Shaping an antibody against an AraC family regulator

The surface this antibody covers takes in a helix, parts of several strands and the neighbouring loops of an AraC family transcriptional regulator from Bacillota. The binder is an Fv, a pair of heavy and light variable domains.

Target sequence: MERVVSFYVDCRAPEEVAWNLMRSWVTQNITDYKARRYIGCAPKGHHPDGDEHHSNEDIGSHEYMAQMFIFEDEGKNDTFFNADICEAPVGLFLVGDVVMNEFNDDGTIDIGTSMQKAYGVMAECLKDMGDYEFELKERPYFEEHIFSNEWFNGKGDLAGFKLWLPIRKI

Starting binder: VH: EVKLLESGPGLVQPSQTLSLTCTVSGFSSKRYIDSWVRQPPGKGLEWIAAILYNGKIFYNSALKSRLSINRDTSKSQVFLKMNSLQTEDTAIYFCTRLDFSDRLDYWGPGTMVTVSS VL: DIQMTQSPPSLSASLGDKVTITCQASQDIFVFLAWYQQKPGKAPRQLIRYADRLMLGTPSRFSGSGSGRDFSFSISNVASEDIASYYCLQALQLFTFGAGTKLEIK

The predicted pose of the binder on its target:
């Protein structure tokens, strides 16, 4: 079974908090942390095709979980209470790139619209496959974060973004 | 209702080993951290050791060489041993559990340990 | 290890006053700071977690703020039942309590 280090939080701006914890942990504990896969979700989550779009400007608290894939022998001597070593998300996922070419009026990337477009493309792909259906009521979707090298030094942003949609065989 | 209760020897002599037990009842969550915290008379709180639901263990670095924390999940008990006691180890010892599911923590009433010859 | 510097060590206040206690961490602890109340002869009680989130049952006259290294705890409209010692706790790496602040009512 694949394993992850997981940081779960339930606070204001939980995405920021969880990813800051992850960055601090991996730079202390993992030699090749820049080459690893990073995924996140809201465990009691939101549907990617709805109007559910999280930002650092959300008024209330919500749950978020940041995860990174690790080998079986990693994470033994860390000091972080919030780091949970557990089984990676189980089941099948359809994974698609989120094309980050939608922009807000101020020139920043419109992540919500970009994700909705990615969902639409992935839904058409699933229809063409024929043997599978989405499992979004039963399992959360995940966001895969591809971080720039600069992000690991506390600067910079995402270099890429993927959407993991849960699926099952019919 | 969640309850924690510490038990220990009360009076011990210097150089002996302290053994404490915390018994937890009424708790149903799967994700939690158990800790021991002590408080010398008239002084502040000092965290000593922790054990997580997944078995990960942490010790106060100044005390680490003298400490051992264990648990028996089937009996809902957490144990602390402290070797080579000195009079400075005289304190009230509390056990506490933090529930990650609802973010509540629970404390026992504490048990007094006096280290005196 | 992460050090926590709490001040002041003691406060004297009149009923209805606002009081403020501060804690400074030796390194970035993000929002992993809690505030505890301990009444004489009792176990400590967590009032605030994640720097500013009140625990269930904590009166709204208590508040917390801060992130990173600098944190504050305030009681507005101090009441007689607030006579206690107050502690901050960092919960990022291991646990470290501040030295405590004793609140007395004039």

Every structure and outcome here reflects a computed view of the interface, not a laboratory measurement. Binder residues carry H: or L: for the heavy or light chain, target residues have no prefix, and numbering is sequential along each chain. Each design is made from the best one so far, the template, and compared with it.

How do H:arginine 31 to glycine, H:leucine 52 to tryptophan, L:phenylalanine 30 to arginine and L:leucine 92 to proline change affinity? They are predicted to lower it sharply. In the template, H:Leu52 rests on Phe81, L:Leu92 on Phe80 and L:Phe30 on Asn20 and Leu21, while H:Arg31 only grazes the target. The variant cannot be placed reliably, so disrupted packing is only a plausible cause.

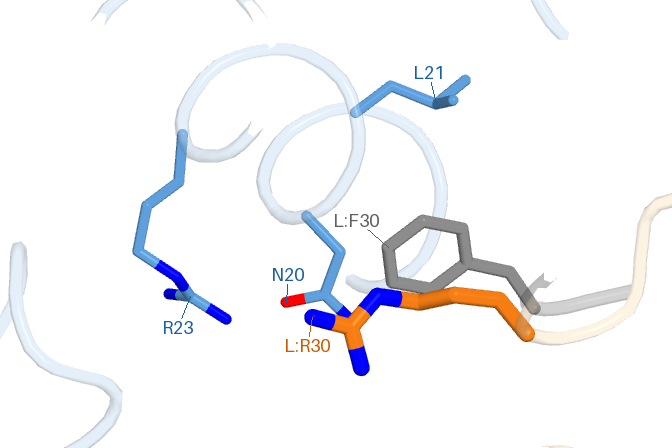
L:phenylalanine 30 to arginine, overlaid on the template's pose near Asn20, Leu21 and Arg23, with the old side chain gray, the new orange and target residues blue. Throughout, dashed lines are the polar contacts of just the one model drawn; a bond that most other predictions lack is treated as absent in the text.

What do L:leucine 92 to phenylalanine and L:phenylalanine 95 to leucine mean for binding? Predicted binding is reduced. The original residues sit against Phe80 and Phe81 respectively, and swapping them leaves the pose uncertain. Both remain hydrophobic, which suggests that shape matters beside this loop.

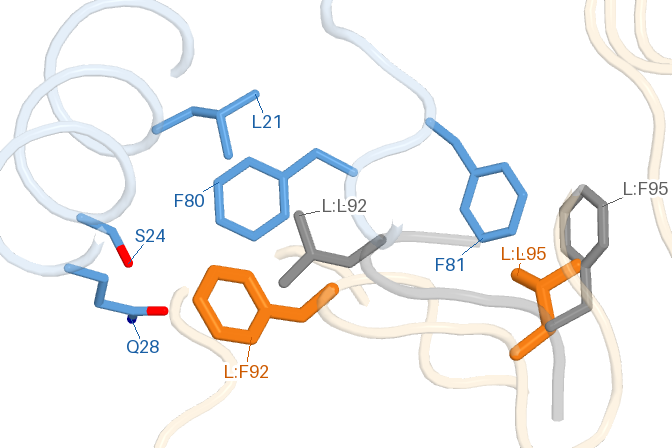
L:leucine 92 to phenylalanine and L:phenylalanine 95 to leucine, with Phe80 and Phe81.

Does the binder attach better after H:tyrosine 53 to valine, H:arginine 103 to lysine, L:aspartate 52 to threonine and L:phenylalanine 95 to tyrosine? No, it is expected to attach far less well. Valine cannot make H:Tyr53's hydrogen bond to Asp84, nor threonine L:Asp52's salt bridge to Arg12. The other two positions touched Asp10 and Phe81, but without a dependable pose the blame stays shared.

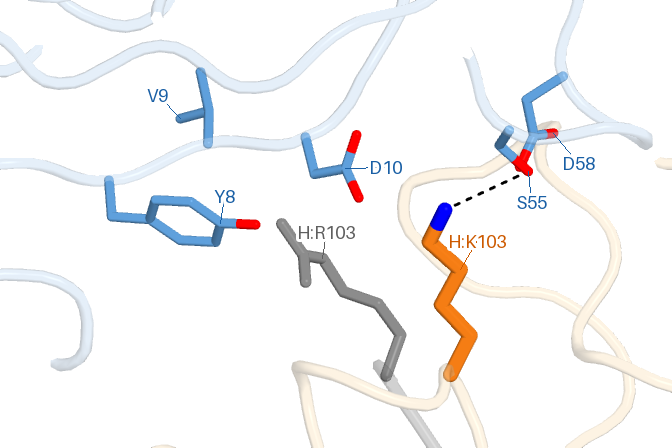
H:arginine 103 to lysine, with Tyr8, Val9 and Asp10.

How does L:arginine 53 to glutamate change affinity? It is predicted to raise it. The arginine only brushed Asp10, Cys11 and Ser61, whereas the glutamate hydrogen bonds to the backbone of Arg12. A negative charge probably also suits the neighbourhood of that positive target residue. This design becomes the template.

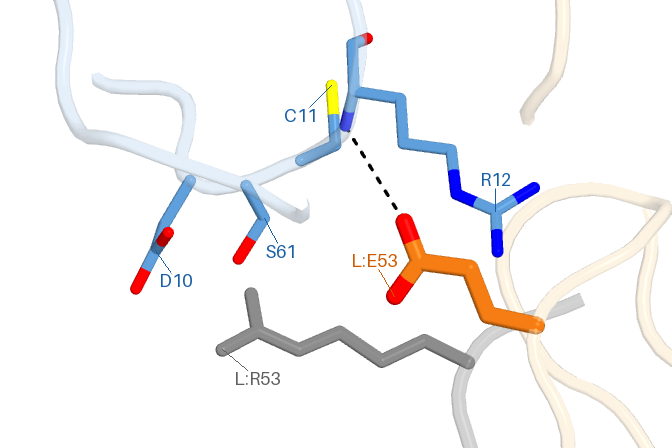
L:arginine 53 to glutamate, with Asp10, Cys11, Arg12 and Ser61.

What is the consequence of L:leucine 94 to proline? Computed binding is about unaltered. The leucine lay against Thr79 and shared a backbone hydrogen bond with it. Proline, which has no amide hydrogen, only skims Thr79 and Phe81. H:Phe58 also loses Phe80 and L:Gln93 loses Gln28, so the contacts do not explain the tolerance. The template stays.

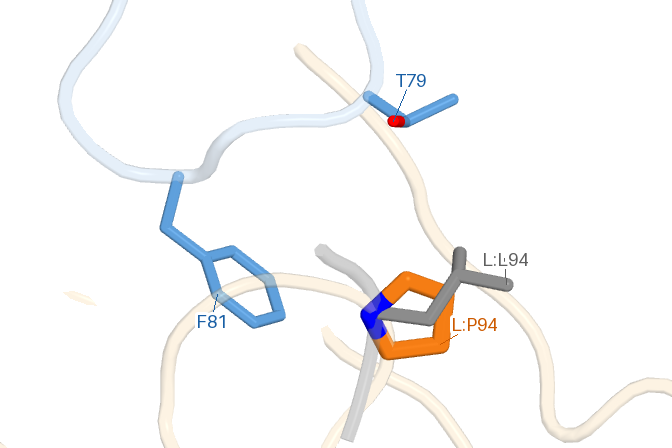
L:leucine 94 to proline, with Thr79 and Phe81.

Does L:tyrosine 50 to tryptophan make the binder attach better? No, it is predicted to attach less well. The tyrosine nestles against Cys11, while the tryptophan finds no lasting contact, perhaps because its larger ring fits poorly.

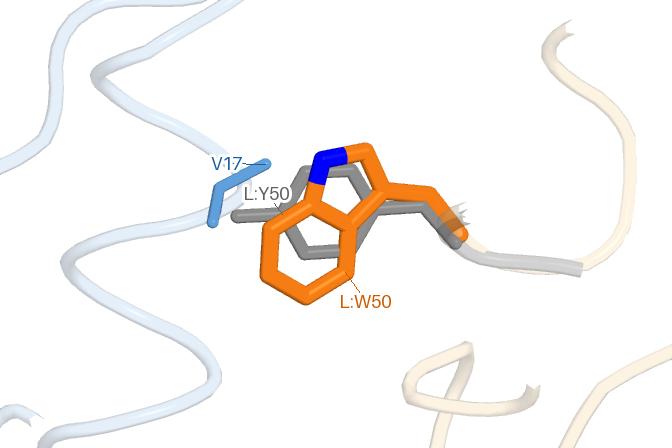
L:tyrosine 50 to tryptophan near Val17, with the old binder overlaid on the new pose.

How does affinity respond to H:isoleucine 33 to tyrosine, H:lysine 56 to aspartate, L:arginine 49 to proline and L:tyrosine 50 to leucine? It is predicted to fall steeply, and no trustworthy pose emerges. H:Lys56 paired with Asp78 and bonded to the backbone of Phe80 and Ala83, so reversing its charge is a likely cost. Packing by H:Ile33 on Phe81 and L:Tyr50 on Cys11 is also at stake, and proline may strain the framework.

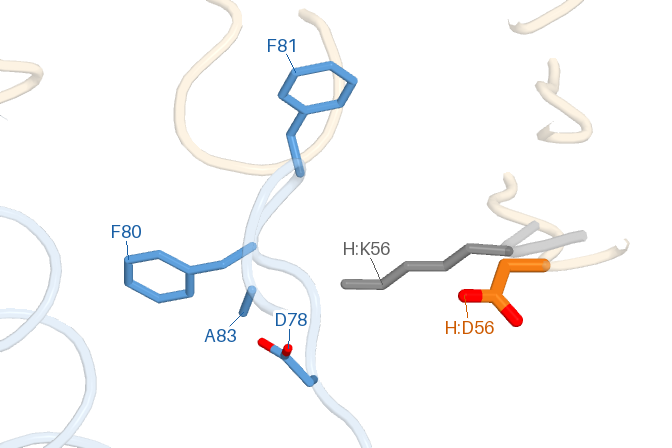
H:lysine 56 to aspartate, overlaid on the template's pose near Asp78, Phe80, Phe81 and Ala83.

What follows from H:leucine 52 to lysine and H:aspartate 102 to threonine? Predicted binding is greatly enhanced. Where leucine simply leaned on Phe81, this CDR-H2 lysine hydrogen bonds to its backbone and forms a salt bridge with Asp84. Elsewhere, L:Glu53 gains a bond to Ser61 and L:Gln93 loses one to Gln28. Neither residue at H:102 holds a steady contact, though removing a negative charge could help near an acidic surface. Their effects cannot be separated, and both enter the template.

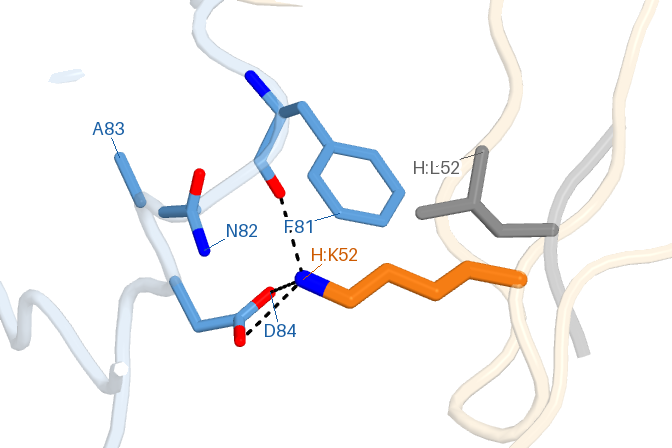
H:leucine 52 to lysine, with Phe81, Asn82, Ala83 and Asp84.

Is attachment better after L:arginine 49 to lysine? No, it is modelled as weaker. This framework arginine hydrogen bonds to the backbone of Asp10, which the shorter lysine apparently cannot reach. Bonds also shift around Ala83 and Asp84, with both gains and losses.

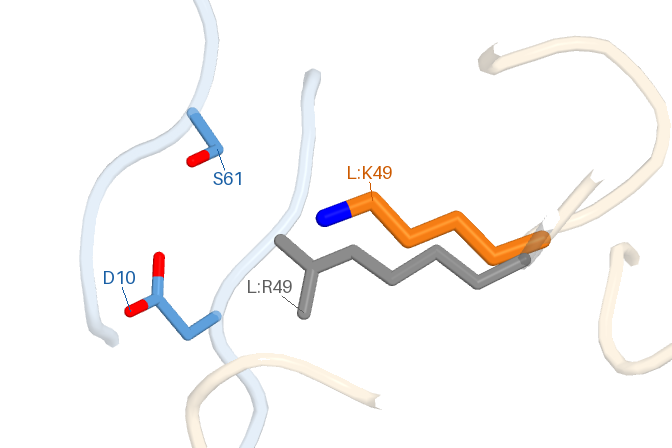
L:arginine 49 to lysine, with Asp10 and Ser61.

How do L:phenylalanine 30 to tyrosine and L:leucine 92 to aspartate change affinity? They are expected to lower it greatly. The tyrosine stays on the helix, trading Ser24 for Val17 and adding a hydrogen bond to Asn20. The aspartate keeps the backbone bond with Phe81 but gives up leucine's packing on Phe80. Putting a charge beside that ring may be the larger cost.

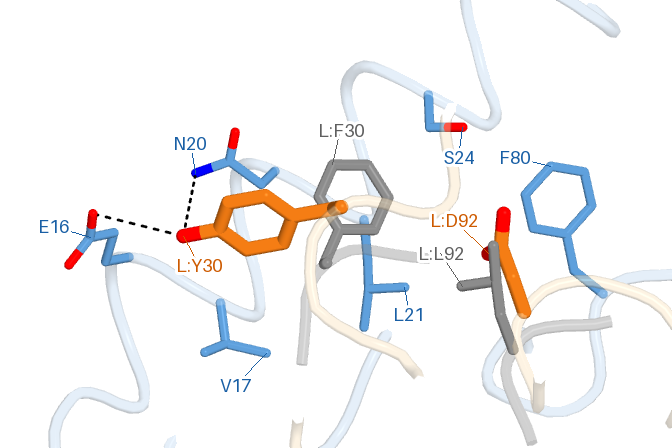
L:leucine 92 to aspartate and L:phenylalanine 30 to tyrosine, with Val17, Asn20, Ser24 and Phe80.

What do L:leucine 94 to proline and L:phenylalanine 95 to methionine do to binding? They reduce it in the prediction. Both new residues touch Phe81, but L:94 loses its hold on Thr79, and L:95 no longer offers an aromatic ring. H:Lys56 also loses its bonds to the target backbone as its neighbours gain contacts.

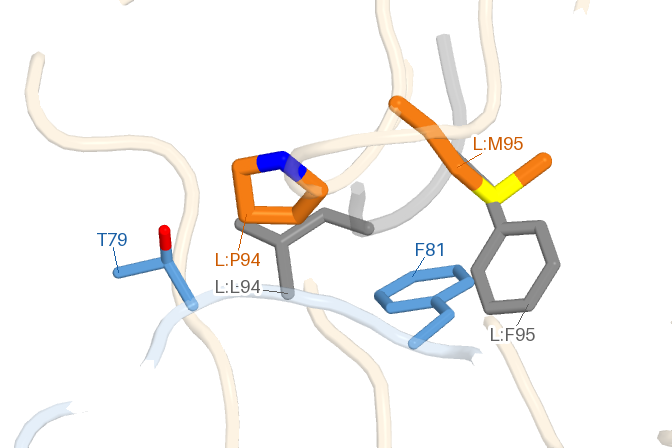
L:leucine 94 to proline and L:phenylalanine 95 to methionine, with Thr79 and Phe81.

Does this template attach better with L:leucine 94 to proline alone? No, it is predicted to attach about as before, and the template stays. Proline loses the backbone bond but still rests on Thr79. That points to methionine, at least alongside proline, as the previous design's problem.

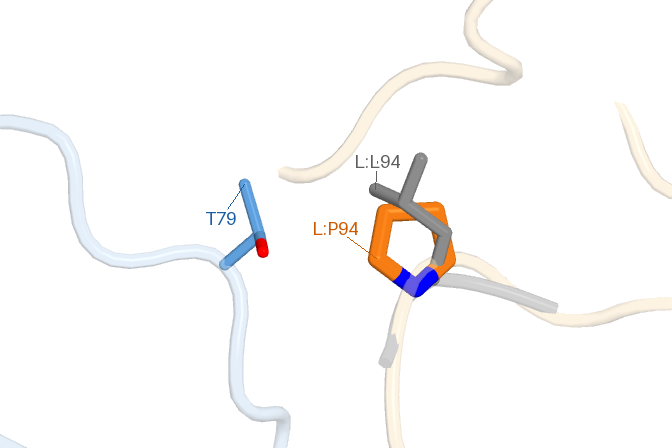
L:leucine 94 to proline, with Thr79.

How do H:phenylalanine 100 to leucine and L:glutamine 93 to lysine affect affinity? They are predicted to leave it roughly unchanged. Leucine takes over the packing against Phe81. Lysine keeps glutamine's contact with Phe80 and hydrogen bonds to Gln28 instead of Thr79, possibly an even trade. The pair is not adopted.

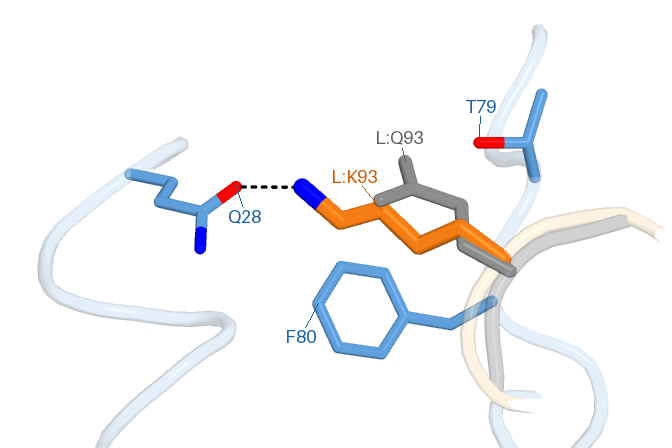
L:glutamine 93 to lysine, with Gln28, Thr79 and Phe80.

What comes of H:asparagine 54 to aspartate, L:phenylalanine 30 to glutamate, L:tyrosine 50 to leucine and L:leucine 94 to phenylalanine? Computed binding is greatly reduced. H:Asn54's hydrogen bond to Asp84 gives way to two negative charges close together, and L:Glu30 hardly reaches Asn20 and Ser24, where the ring had packed. The other two keep touching Cys11 and Thr79, though the backbone bond to Thr79 goes. Repulsion and lost helix packing probably both contribute.

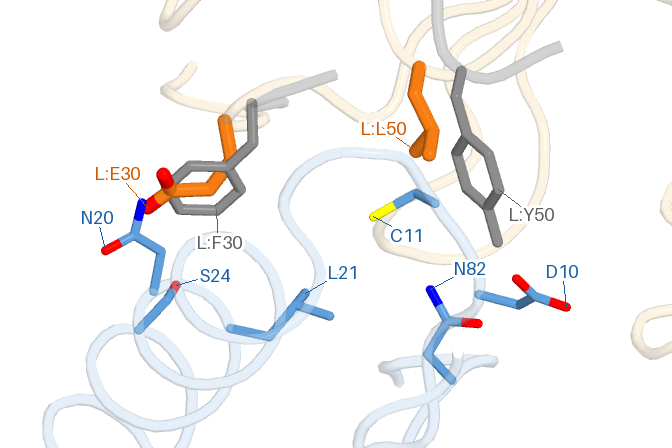
L:phenylalanine 30 to glutamate and L:tyrosine 50 to leucine, with Cys11, Asn20, Leu21 and Ser24.

Does the binder hold better with H:arginine 31 to histidine, H:isoleucine 33 to lysine, H:phenylalanine 58 to tryptophan and L:aspartate 52 to glutamate? No, its predicted hold is far weaker. H:31 loses contact with Tyr8, and L:52 loses the Arg12 salt bridge despite keeping its charge. H:Lys33 still meets Phe81 but brings a charge to a hydrophobic contact. Together these seem to outweigh the tryptophan's new bond to the Thr79 backbone.

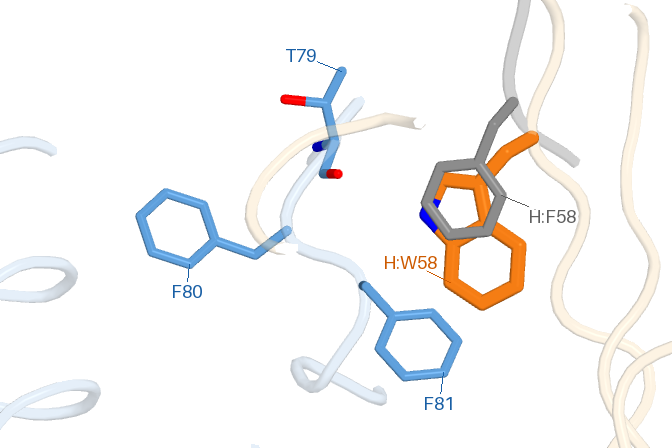
H:phenylalanine 58 to tryptophan, with Thr79, Phe80 and Phe81.

How do H:lysine 52 to arginine and L:leucine 92 to glycine change affinity? They are predicted to lower it sharply. Both template residues bond to the Phe81 backbone, with the lysine also engaging Asp84 and the leucine Phe80. Arginine may be too bulky and glycine too small and flexible, but the pose is too uncertain to tell.

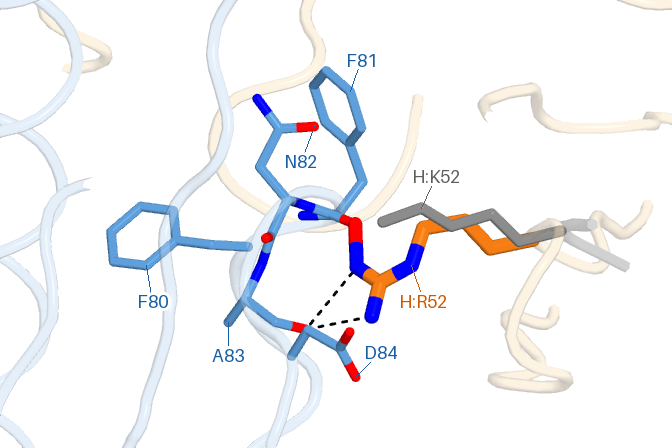
H:lysine 52 to arginine, with Phe80, Phe81 and Asp84.

What is the effect of H:phenylalanine 100 to leucine, H:arginine 103 to lysine, L:phenylalanine 32 to methionine and L:leucine 94 to proline? Predicted binding is enhanced. In CDR-H3, H:Lys103 forms a salt bridge with Asp10, which the arginine only grazed, and H:Leu100 stays on Phe81. L:Met32 keeps Leu21 but gives up Val17 and Asn82, while L:Pro94 loosens its contact with Thr79. Arg12 gains a backbone hydrogen bond with L:Asp52 and a salt bridge with L:Glu53, which releases Ser61. The new charge pairs may explain the gain, but no substitution earns sole credit, and all four are kept.

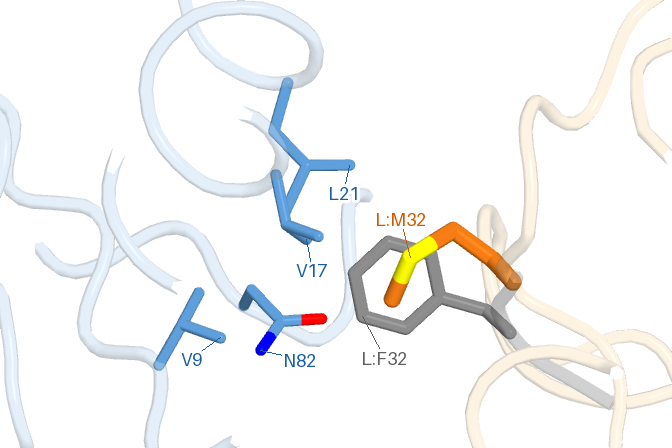
L:phenylalanine 32 to methionine, with Val9, Val17, Leu21 and Asn82.

That design is the best overall, with a confidently modelled interface and far better predicted binding than the start. It carries H:Lys52, H:Leu100, H:Thr102, H:Lys103, L:Met32, L:Glu53 and L:Pro94.

Final binder: VH: EVKLLESGPGLVQPSQTLSLTCTVSGFSSKRYIDSWVRQPPGKGLEWIAAIKYNGKIFYNSALKSRLSINRDTSKSQVFLKMNSLQTEDTAIYFCTRLDLSTKLDYWGPGTMVTVSS VL: DIQMTQSPPSLSASLGDKVTITCQASQDIFVMLAWYQQKPGKAPRQLIRYADELMLGTPSRFSGSGSGRDFSFSISNVASEDIASYYCLQALQPFTFGAGTKLEIK

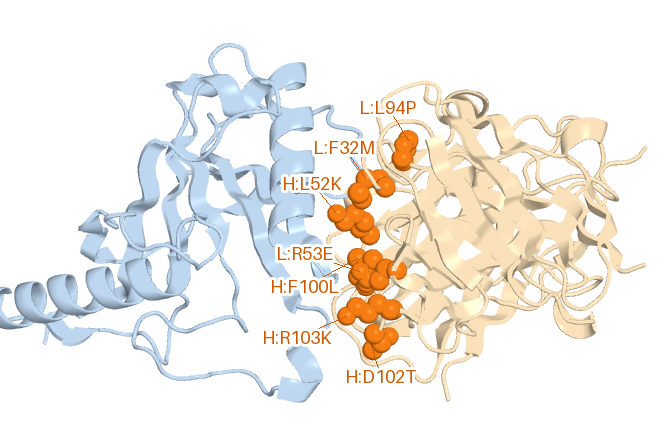
The final complex, with the target pale blue, the binder pale orange and side chains that differ from the start as orange spheres.

The predictions favor a hydrophobic cradle for Phe80 and Phe81, built from H:Ile33, H:Phe58, leucine or phenylalanine at H:100, L:Leu92 and L:Phe95. To either side, they favor L:Phe30 on the helix and L:Tyr50 on Cys11. Around this packing they favor complementary polar groups: lysines at H:52, H:56 and H:103 for Asp84, Asp78 and Asp10, neutral H:Asn54 beside Asp84, L:Arg49 for the Asp10 backbone, and L:Asp52 and L:Glu53 for Arg12. L:94 tolerates proline.

They argue against acids facing the target's aspartates and charges replacing hydrophobic contacts, although that evidence comes from combined substitutions. Even similar side chains need care, since lysine at L:49 and tryptophan at L:50 each lose a contact and weaken predicted binding.